Editing a minibinder against a DUF3052 domain-containing protein

A surface crowded with arginine and lysine poses a chemical problem. Its charges are comfortable in water, and a binder that covers them has to replace the interactions they lose. This site on a DUF3052 domain-containing protein from Actinomycetes spread such residues across helices, strands and loops, among polar and nonpolar neighbours.

Target sequence: MTDTDARARKLQLKPGSTLWIWPVGTATEHLAVSGFEGTDIDEADVAIIFAANQAEVDEVLAEHGDALAKTRVVWIVYAKGNKTDMNRDTLWVQLAEHGFKAVSQVSYSTTLSALRVRLLKDSERAPA

Starting minibinder, 64 residues: SIYNMSDDEAADYLFELGDKDPELYARIIELLDEYSEKNRNSYDDGDEAFKYVILELRREGLIQ

Modelled complex:
């Protein structure tokens, strides 16, 4: 059995989990996820989005939202400390505009938070 | 004691148990979601989330 880093377990990675990482080409060898195989989004057990700003969150959800809605576990990883144009509060609103809900946050590192997101349930949608 | 555990140590403890028990794993995730909702408007970036889950599982009698 391979030793699984606590940060990987916090992201709900299990032995044998496959990953989809966005943006394409994100270096993973220094991230706690380097022991997991990358796959296409449609086959990934866990999707991890390293978003630098609000625009990148819009981009990934616009391009990949349908696949992400079906992925078991989806994380948006972002910088702590309000160092960008996004934080937990702005993400909550931004995600809802795309039909997604922020459901859980974990402290991924001293500088990064990971926000788990999923598609809104019918019961969570506001009546028109 | 639990109060001296880091968030990473608490996560390791919980997921070691949850990896062996799918129902417990699911409850851990539910409680993390509950913690996040209760603390949505705080400056807490989740550094106490896994200790909250340990305490709650103990209160529920699901772990020692």
């Amino acid at each position: 059995m391979t030793d699984t880093d606590a940060r990987a377990r916090k992201l709900q990675l299990k032995p044998g989990s496959t990953l989809w990482i966005w943006p394409v080409g994100t270096a993973t060898e220094h991230l706690a996820v380097s022991g997991f195989e990358g796959t296409d989004i449609d086959e990934a057990d866990v999707a991890i989005i390293f978003a630098a700003n609000q625009a990148e969150v819009d981009e990934v959800l616009a391009e990949h939202g349908d696949a992400l809605a079906k992925t078991r576990v989806v994380w948006i990883v972002y910088a702590k400390g309000n160092k960008t144009d996004m934080n937990r509060d702005t993400l909550w609103v931004q995600l809802a505009e795309h039909g997604f809900k922020a459901v859980s946050q974990v402290s991924y590192s001293t500088t990064l938070s990971a926000l788990r997101v999923r598609l809104l349930k019918d019961s969570e949608r506001a009546p028109a | 004691s639990i109060y001296n555990m880091s968030d990473d140590e608490a996560a390791d403890y919980l997921f070691e148990l949850g990896d062996k028990d799918p129902e417990l794993y699911a409850r851990i995730i539910e409680l993390l979601d509950e913690y996040s909702e209760k603390n949505r408007n705080s400056y807490d970036d989740g550094d106490e989330a896994f200790k909250y889950v340990i305490l709650e599982l103990r209160r529920e009698g699901l772990i020692q």

Nothing was tested at the bench, and all structures and binding outcomes were computed.

At the start, acidic side chains on the binder's first helix faced target Arg9 and Lys10. Its second helix crossed the target strand around Ser104, and a loop and third helix reached target Lys80, Arg88 and Val106. Every edit was in the binder, and each mutant was compared with the reference, the best design up to that point.

Asp12His + Glu16Arg + Tyr25Met + Arg40Lys ranked far worse, and no reliable pose emerged. Both acids had formed salt bridges with target Arg9, while binder Tyr25 lay against target Lys14 and binder Arg40 against target Trp92. Removing the acids and putting a positive charge near an arginine probably hurt.

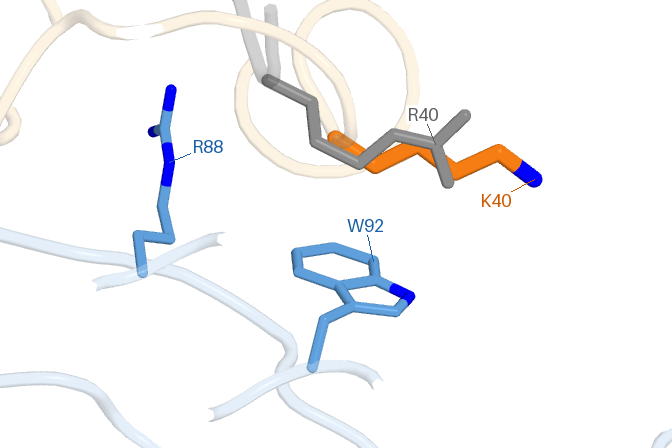
Arg40Lys beside target Arg88 and Trp92, with the old side chain gray, the new one orange and target residues blue. Here and below, any dashes link polar atoms that lie close in one sampled model; some don't hold up in repeat predictions, and the text doesn't count them.

Asp33Trp made predicted binding much weaker. From the second helix, the aspartate had touched target Val103, hydrogen-bonded to target Ser104 and paired with target Arg116. A bulky, neutral indole cannot keep that charge pairing, which may explain why the binder was no longer placed with confidence.

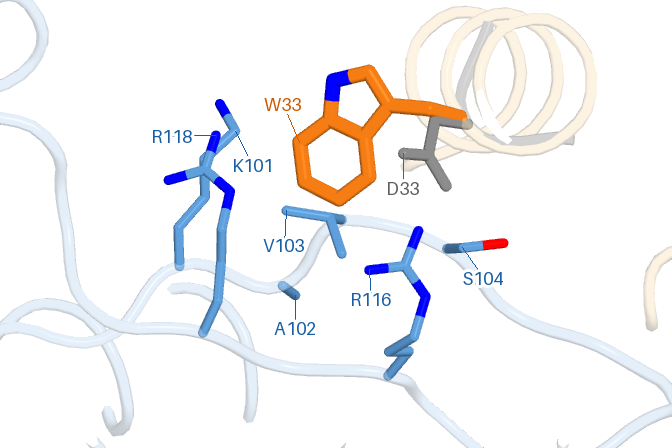
Asp33Trp overlaid on the reference pose, near target Val103, Ser104, Arg116 and Arg118.

Asp19Glu + Ser36Ala ranked far below the reference, with an uncertain pose. Binder Asp19 had paired with target Arg9, and binder Ser36 had hydrogen-bonded to the backbone of target Gln105. Both edits looked mild, but one lengthened a charged side chain and the other deleted a hydroxyl, and either could have mattered.

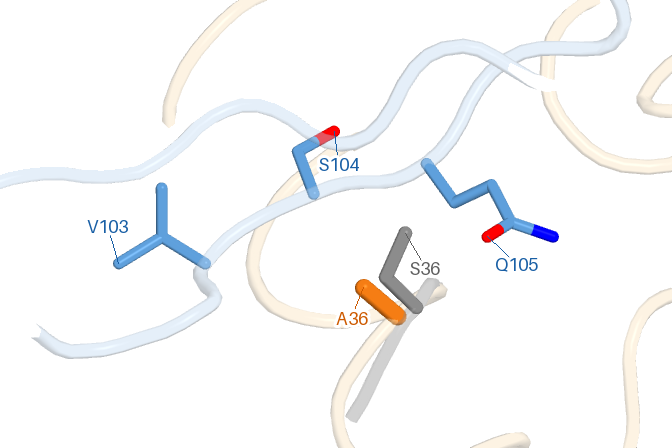
Ser36Ala overlaid on the reference pose, beside target Val103, Ser104 and Gln105.

With Tyr25Gln + Ser36Glu + Asn39His + Asp47Ile, predicted binding was far weaker and the complex poorly defined. Binder Asn39 had only grazed target Arg88, but the other positions had engaged target Lys14, Gln105 and Ser107. Isoleucine's side chain could not have replaced the aspartate as a hydrogen-bond partner for that serine.

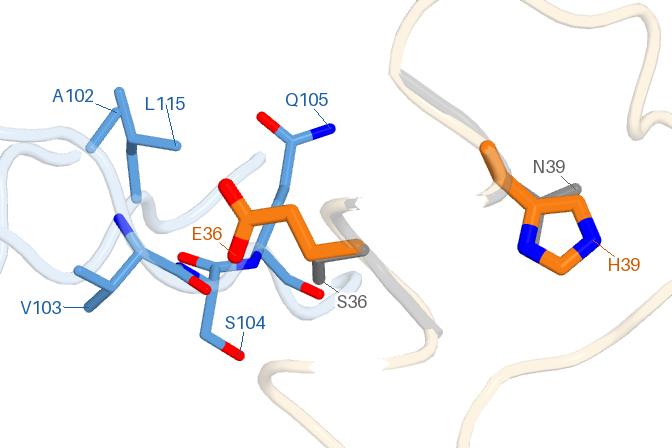
Ser36Glu + Asn39His on the reference pose, near target Ala102 through Gln105 and Leu115.

Phe15Leu + Arg40Glu ranked much worse and gave no trustworthy pose. The first-helix phenylalanine had rested on target Arg9, while the loop arginine had leaned on target Trp92 and made a backbone hydrogen bond to target Arg88. Aromatic rings pair well with arginine, and the edits may have spoiled that chemistry in both places.

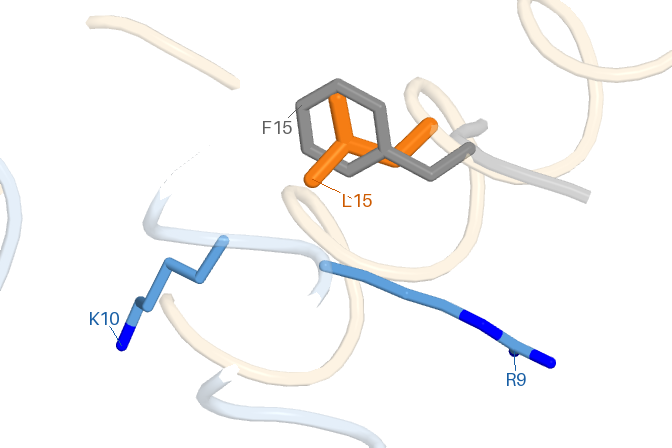
Phe15Leu beside target Arg9 and Lys10.

Leu32Thr + Asp45Thr weakened predicted binding sharply, leaving the placement uncertain. Binder Leu32 had scarcely reached target Ser104, and binder Asp45 had lain against target Lys80. These modest contacts explained little, although threonine's poor helix-forming tendency could have unsettled the second helix.

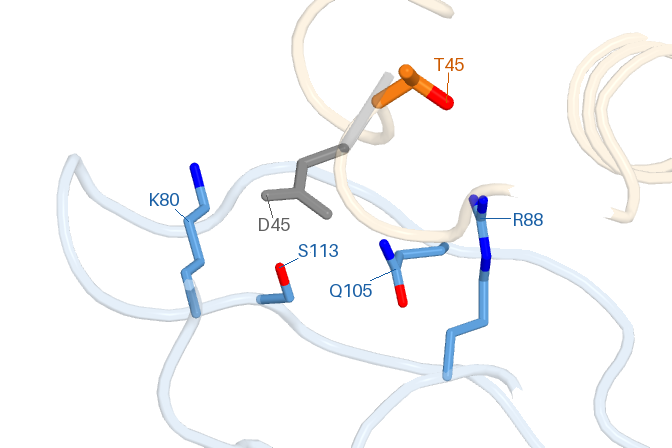
Asp45Thr on the reference pose, among target Lys80, Arg88, Gln105 and Ser113.

Phe15Met + Arg40Asp ranked far worse, without a dependable pose. Flexible methionine offered target Arg9 no flat ring, and aspartate lacked the long side chain that had met target Trp92. Because the two positions again changed together, their effects could not be separated.

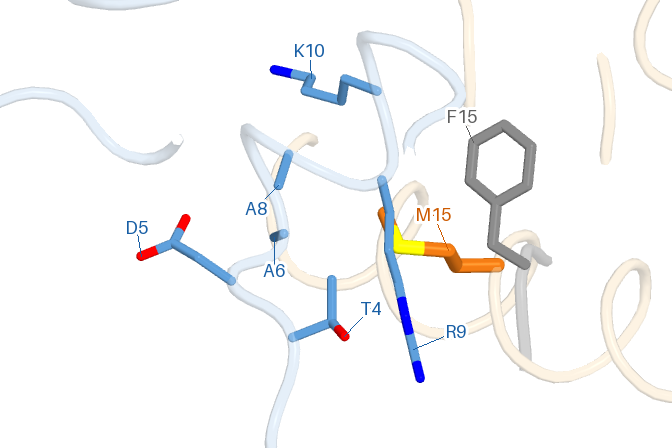
Phe15Met on the reference pose, near target Ala6, Arg9 and Lys10.

For Phe15His + Phe50Tyr, predicted binding was much weaker and the new contacts were unresolved. Binder Phe15 had covered target Arg9, and third-helix Phe50 had nestled against target Lys10 and Val106. Both replacements kept a ring but added polarity, which may have been costly to bury.

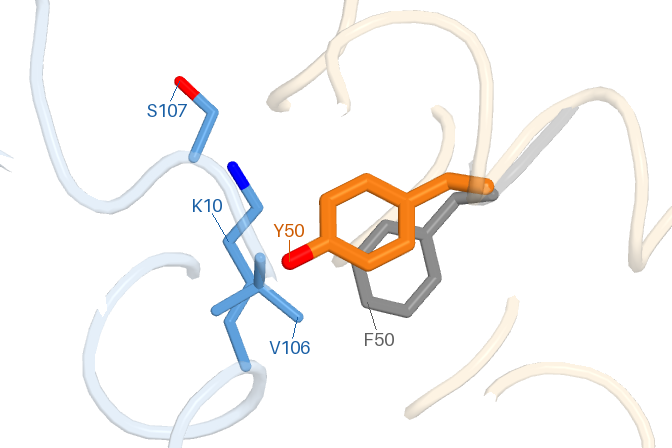
Phe50Tyr on the reference pose, beside target Lys10, Val106 and Ser107.

Glu16Gln + Arg40Lys ranked about level with the reference and was not kept. Glutamine gave up the salt bridge to target Arg9. Lysine lost the packing against target Trp92 but retained the backbone hydrogen bond to target Arg88, and binder Asp45 gained one to target Ser113. The lost contacts seemed dispensable or compensated, making Arg40Lys an unlikely sole cause of the first mutant's decline.

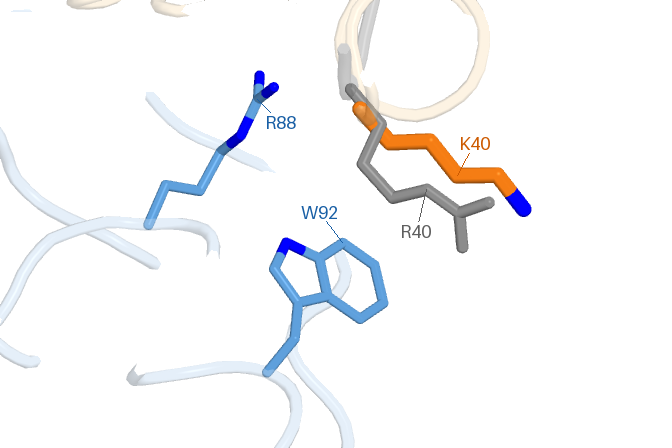
Arg40Lys beside target Arg88 and Trp92.

Asp7Tyr + Phe15Leu + Ile29Trp + Asp33Ser gave far weaker predicted binding and no settled pose. The edits removed the acids paired with target Lys10 and Arg116, took the ring away from target Arg9 and added bulk near target Gln12. Any of these could have contributed.

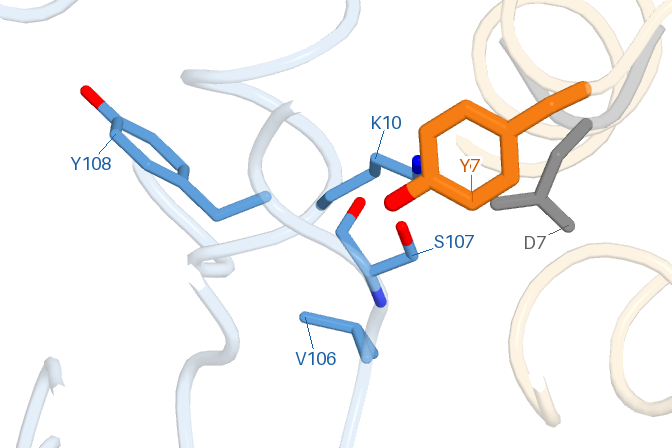
Asp7Tyr on the reference pose, near target Lys10, Val106, Ser107 and Tyr108.

Ala11Tyr + Glu16Tyr + Ser36Tyr + Gly46Tyr ranked much worse and could not be placed reliably. The small alanine, serine and glycine had sat by target Lys10, Ser104 and Ser107, respectively. Installing large rings at all of them may have crowded the interface, though where remained unclear.

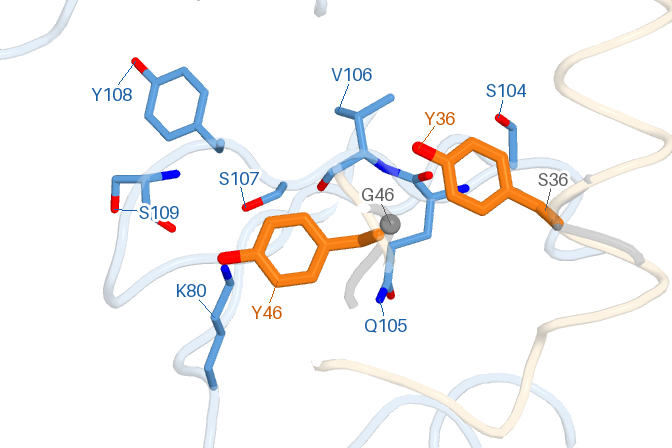
Ser36Tyr + Gly46Tyr on the reference pose, near target Lys80 and Ser104 through Ser109.

After Asp7Glu + Glu16Gln + Asp19Glu + Tyr25Gln, predicted binding was far weaker and the pose doubtful. The original acids had paired with target Lys10 and Arg9, and the tyrosine had met target Lys14. Glu16Gln had been tolerated earlier, so suspicion fell on the lengthened acids or the missing ring.

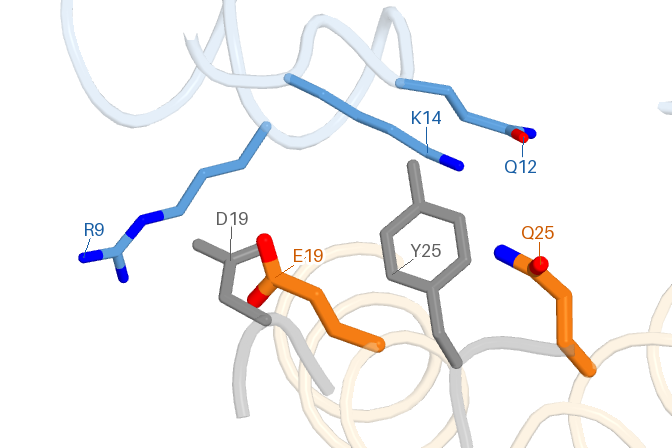
Asp19Glu + Tyr25Gln beside target Arg9, Gln12 and Lys14.

Asp7Ser + Asp8Phe ranked worse. Both first-helix aspartates had formed salt bridges with target Lys10. Serine hardly reached it, while phenylalanine settled against target Ala6, Arg7 and Lys10. Elsewhere, contacts with target Gln12 were gained, but binder Ser36 lost its hydrogen bond to target Gln105. The new packing apparently did not repay the lost polar interactions.

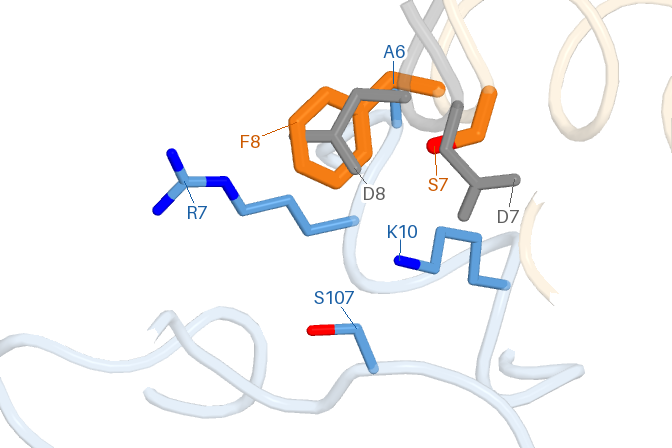
Asp7Ser + Asp8Phe beside target Ala6, Arg7, Lys10 and Ser107.

Ile29Gln strengthened predicted binding and became the reference. Isoleucine on the second helix had simply rested against target Gln12, whereas glutamine hydrogen-bonded to it, plausibly a better match for a polar amide. Binder Phe15 also gained packing against that residue and a backbone hydrogen bond to target Arg9. Binder Asp19 replaced binder Tyr25 against target Lys14, and binder Asp7 lost its salt bridge.

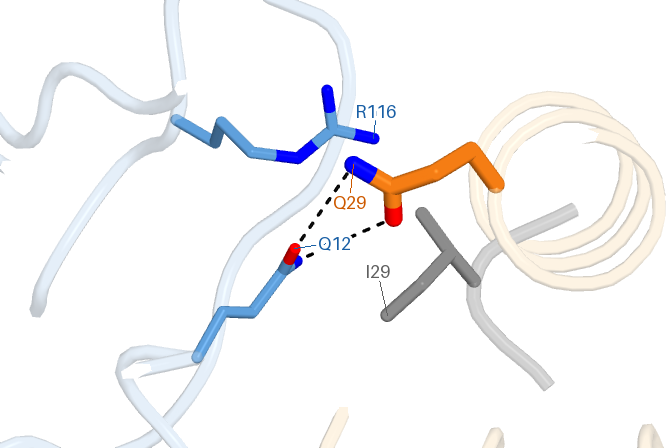
Ile29Gln beside target Gln12 and Arg116.

Asp45Asn left predicted binding essentially unchanged and was not carried forward. In the new reference, this loop aspartate had paired with target Lys80 and hydrogen-bonded to target Gln105 and Ser113. Asparagine made only glancing contacts, but neighbouring binder Asp44 took over target Lys80 and Gln105, which probably cushioned the loss.

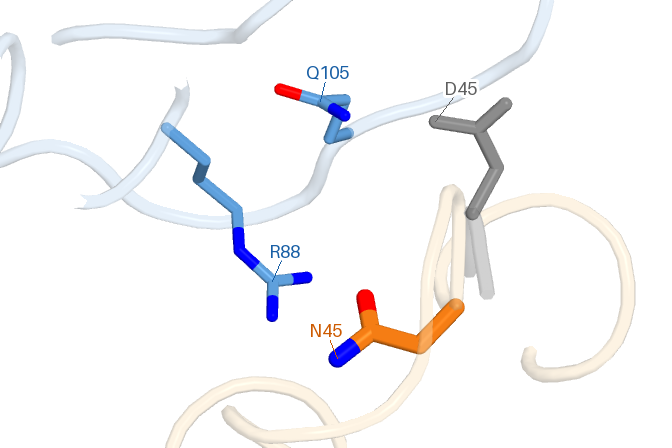
Asp45Asn near target Arg88 and Gln105, with the reference binder overlaid on the mutant's pose.

Ser36Leu + Asp45Ala ranked far worse, with no convincing pose. In this reference, the serine had hydrogen-bonded to target Arg88 and the backbone of target Val103, while the aspartate held target Lys80. Neither new side chain could make those polar contacts, and losing them together may have been too costly.

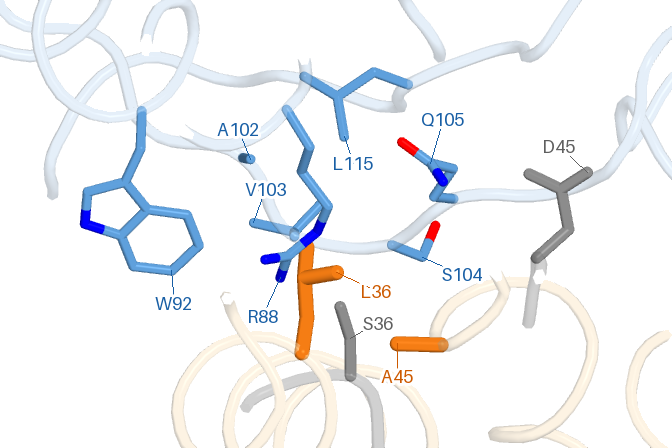
Ser36Leu + Asp45Ala with target Arg88, Trp92, Ala102 through Gln105 and Leu115.

Glu16Asp + Ser42Lys ranked better, and both edits joined Ile29Gln in the reference. The acid at binder position 16 only brushed target Arg9 before and after shortening. In the loop, serine had lacked a steady partner, and lysine just reached target Arg88. These faint contacts did not explain the gain.

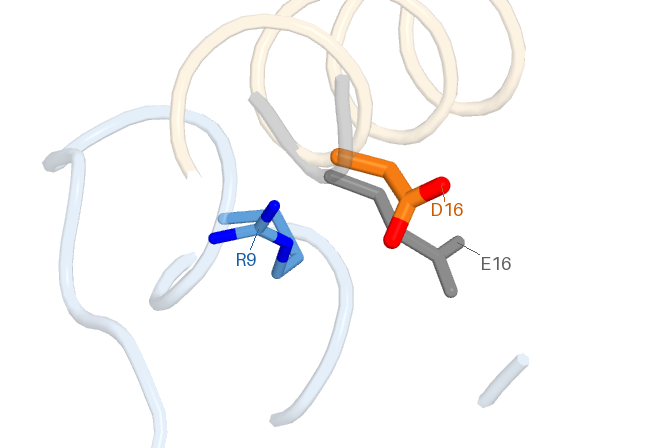
Glu16Asp beside target Arg9.

With Ile2Val + Asp12Glu + Asp33Glu + Ser36Phe, predicted binding was stronger, and all four edits were kept. Binder position 2 still had no steady target contact. Binder Glu12 stayed against target Met1 but lost the salt bridge to target Arg9, while binder Glu33 preserved the bridges to target Arg116 and Arg118. Phenylalanine traded serine's hydrogen bonds for broad packing against target Arg88, Ala102, Val103, Ser104, Gln105 and Leu115. Its fit there may have driven the gain, but it was never tested alone, and neither were the alanine, glutamate, tyrosine and leucine that had occupied this position in poorer mutants.

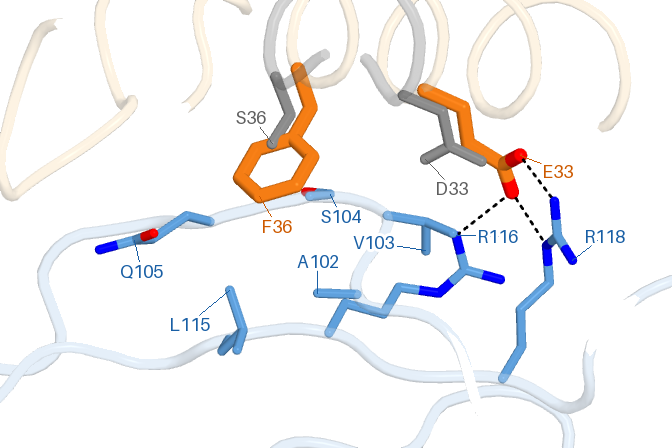
Asp33Glu + Ser36Phe beside target Ala102 through Gln105, Leu115, Arg116 and Arg118.

That mutant was the best overall and ranked far better than the start. It carried Ile2Val + Asp12Glu + Glu16Asp + Ile29Gln + Asp33Glu + Ser36Phe + Ser42Lys.

Final sequence: SVYNMSDDEAAEYLFDLGDKDPELYARIQELLEEYFEKNRNKYDDGDEAFKYVILELRREGLIQ

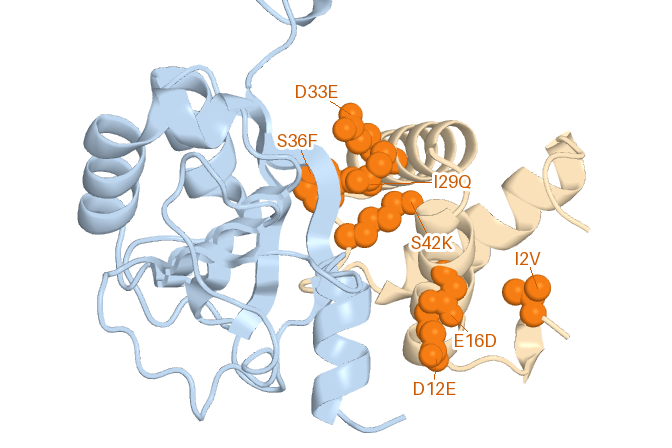
The final complex, with the target pale blue, the binder pale orange and side chains that differ from the start as orange spheres.

The predictions favored a binder that met the target's positive charges with acids and placed aromatic rings between them. On the second helix, that meant glutamine at 29 for target Gln12, an acid at 33 for target Arg116 and Arg118, and phenylalanine at 36 across the strand around target Val103. Single edits supported the first two choices. The final model also placed binder Phe15, Asp16 and Asp19 around target Arg9, binder Asp47 and Phe50 against target Lys10 and Val106, and a loop acid beside target Lys80.

The predictions disfavored tryptophan at binder position 33 and replacing the acids at 7 and 8 together. More tentatively, because the edits came in groups, they argued against replacing binder Phe15, Tyr25 or Phe50, lengthening binder Asp19, or putting large rings at binder positions 11 and 46.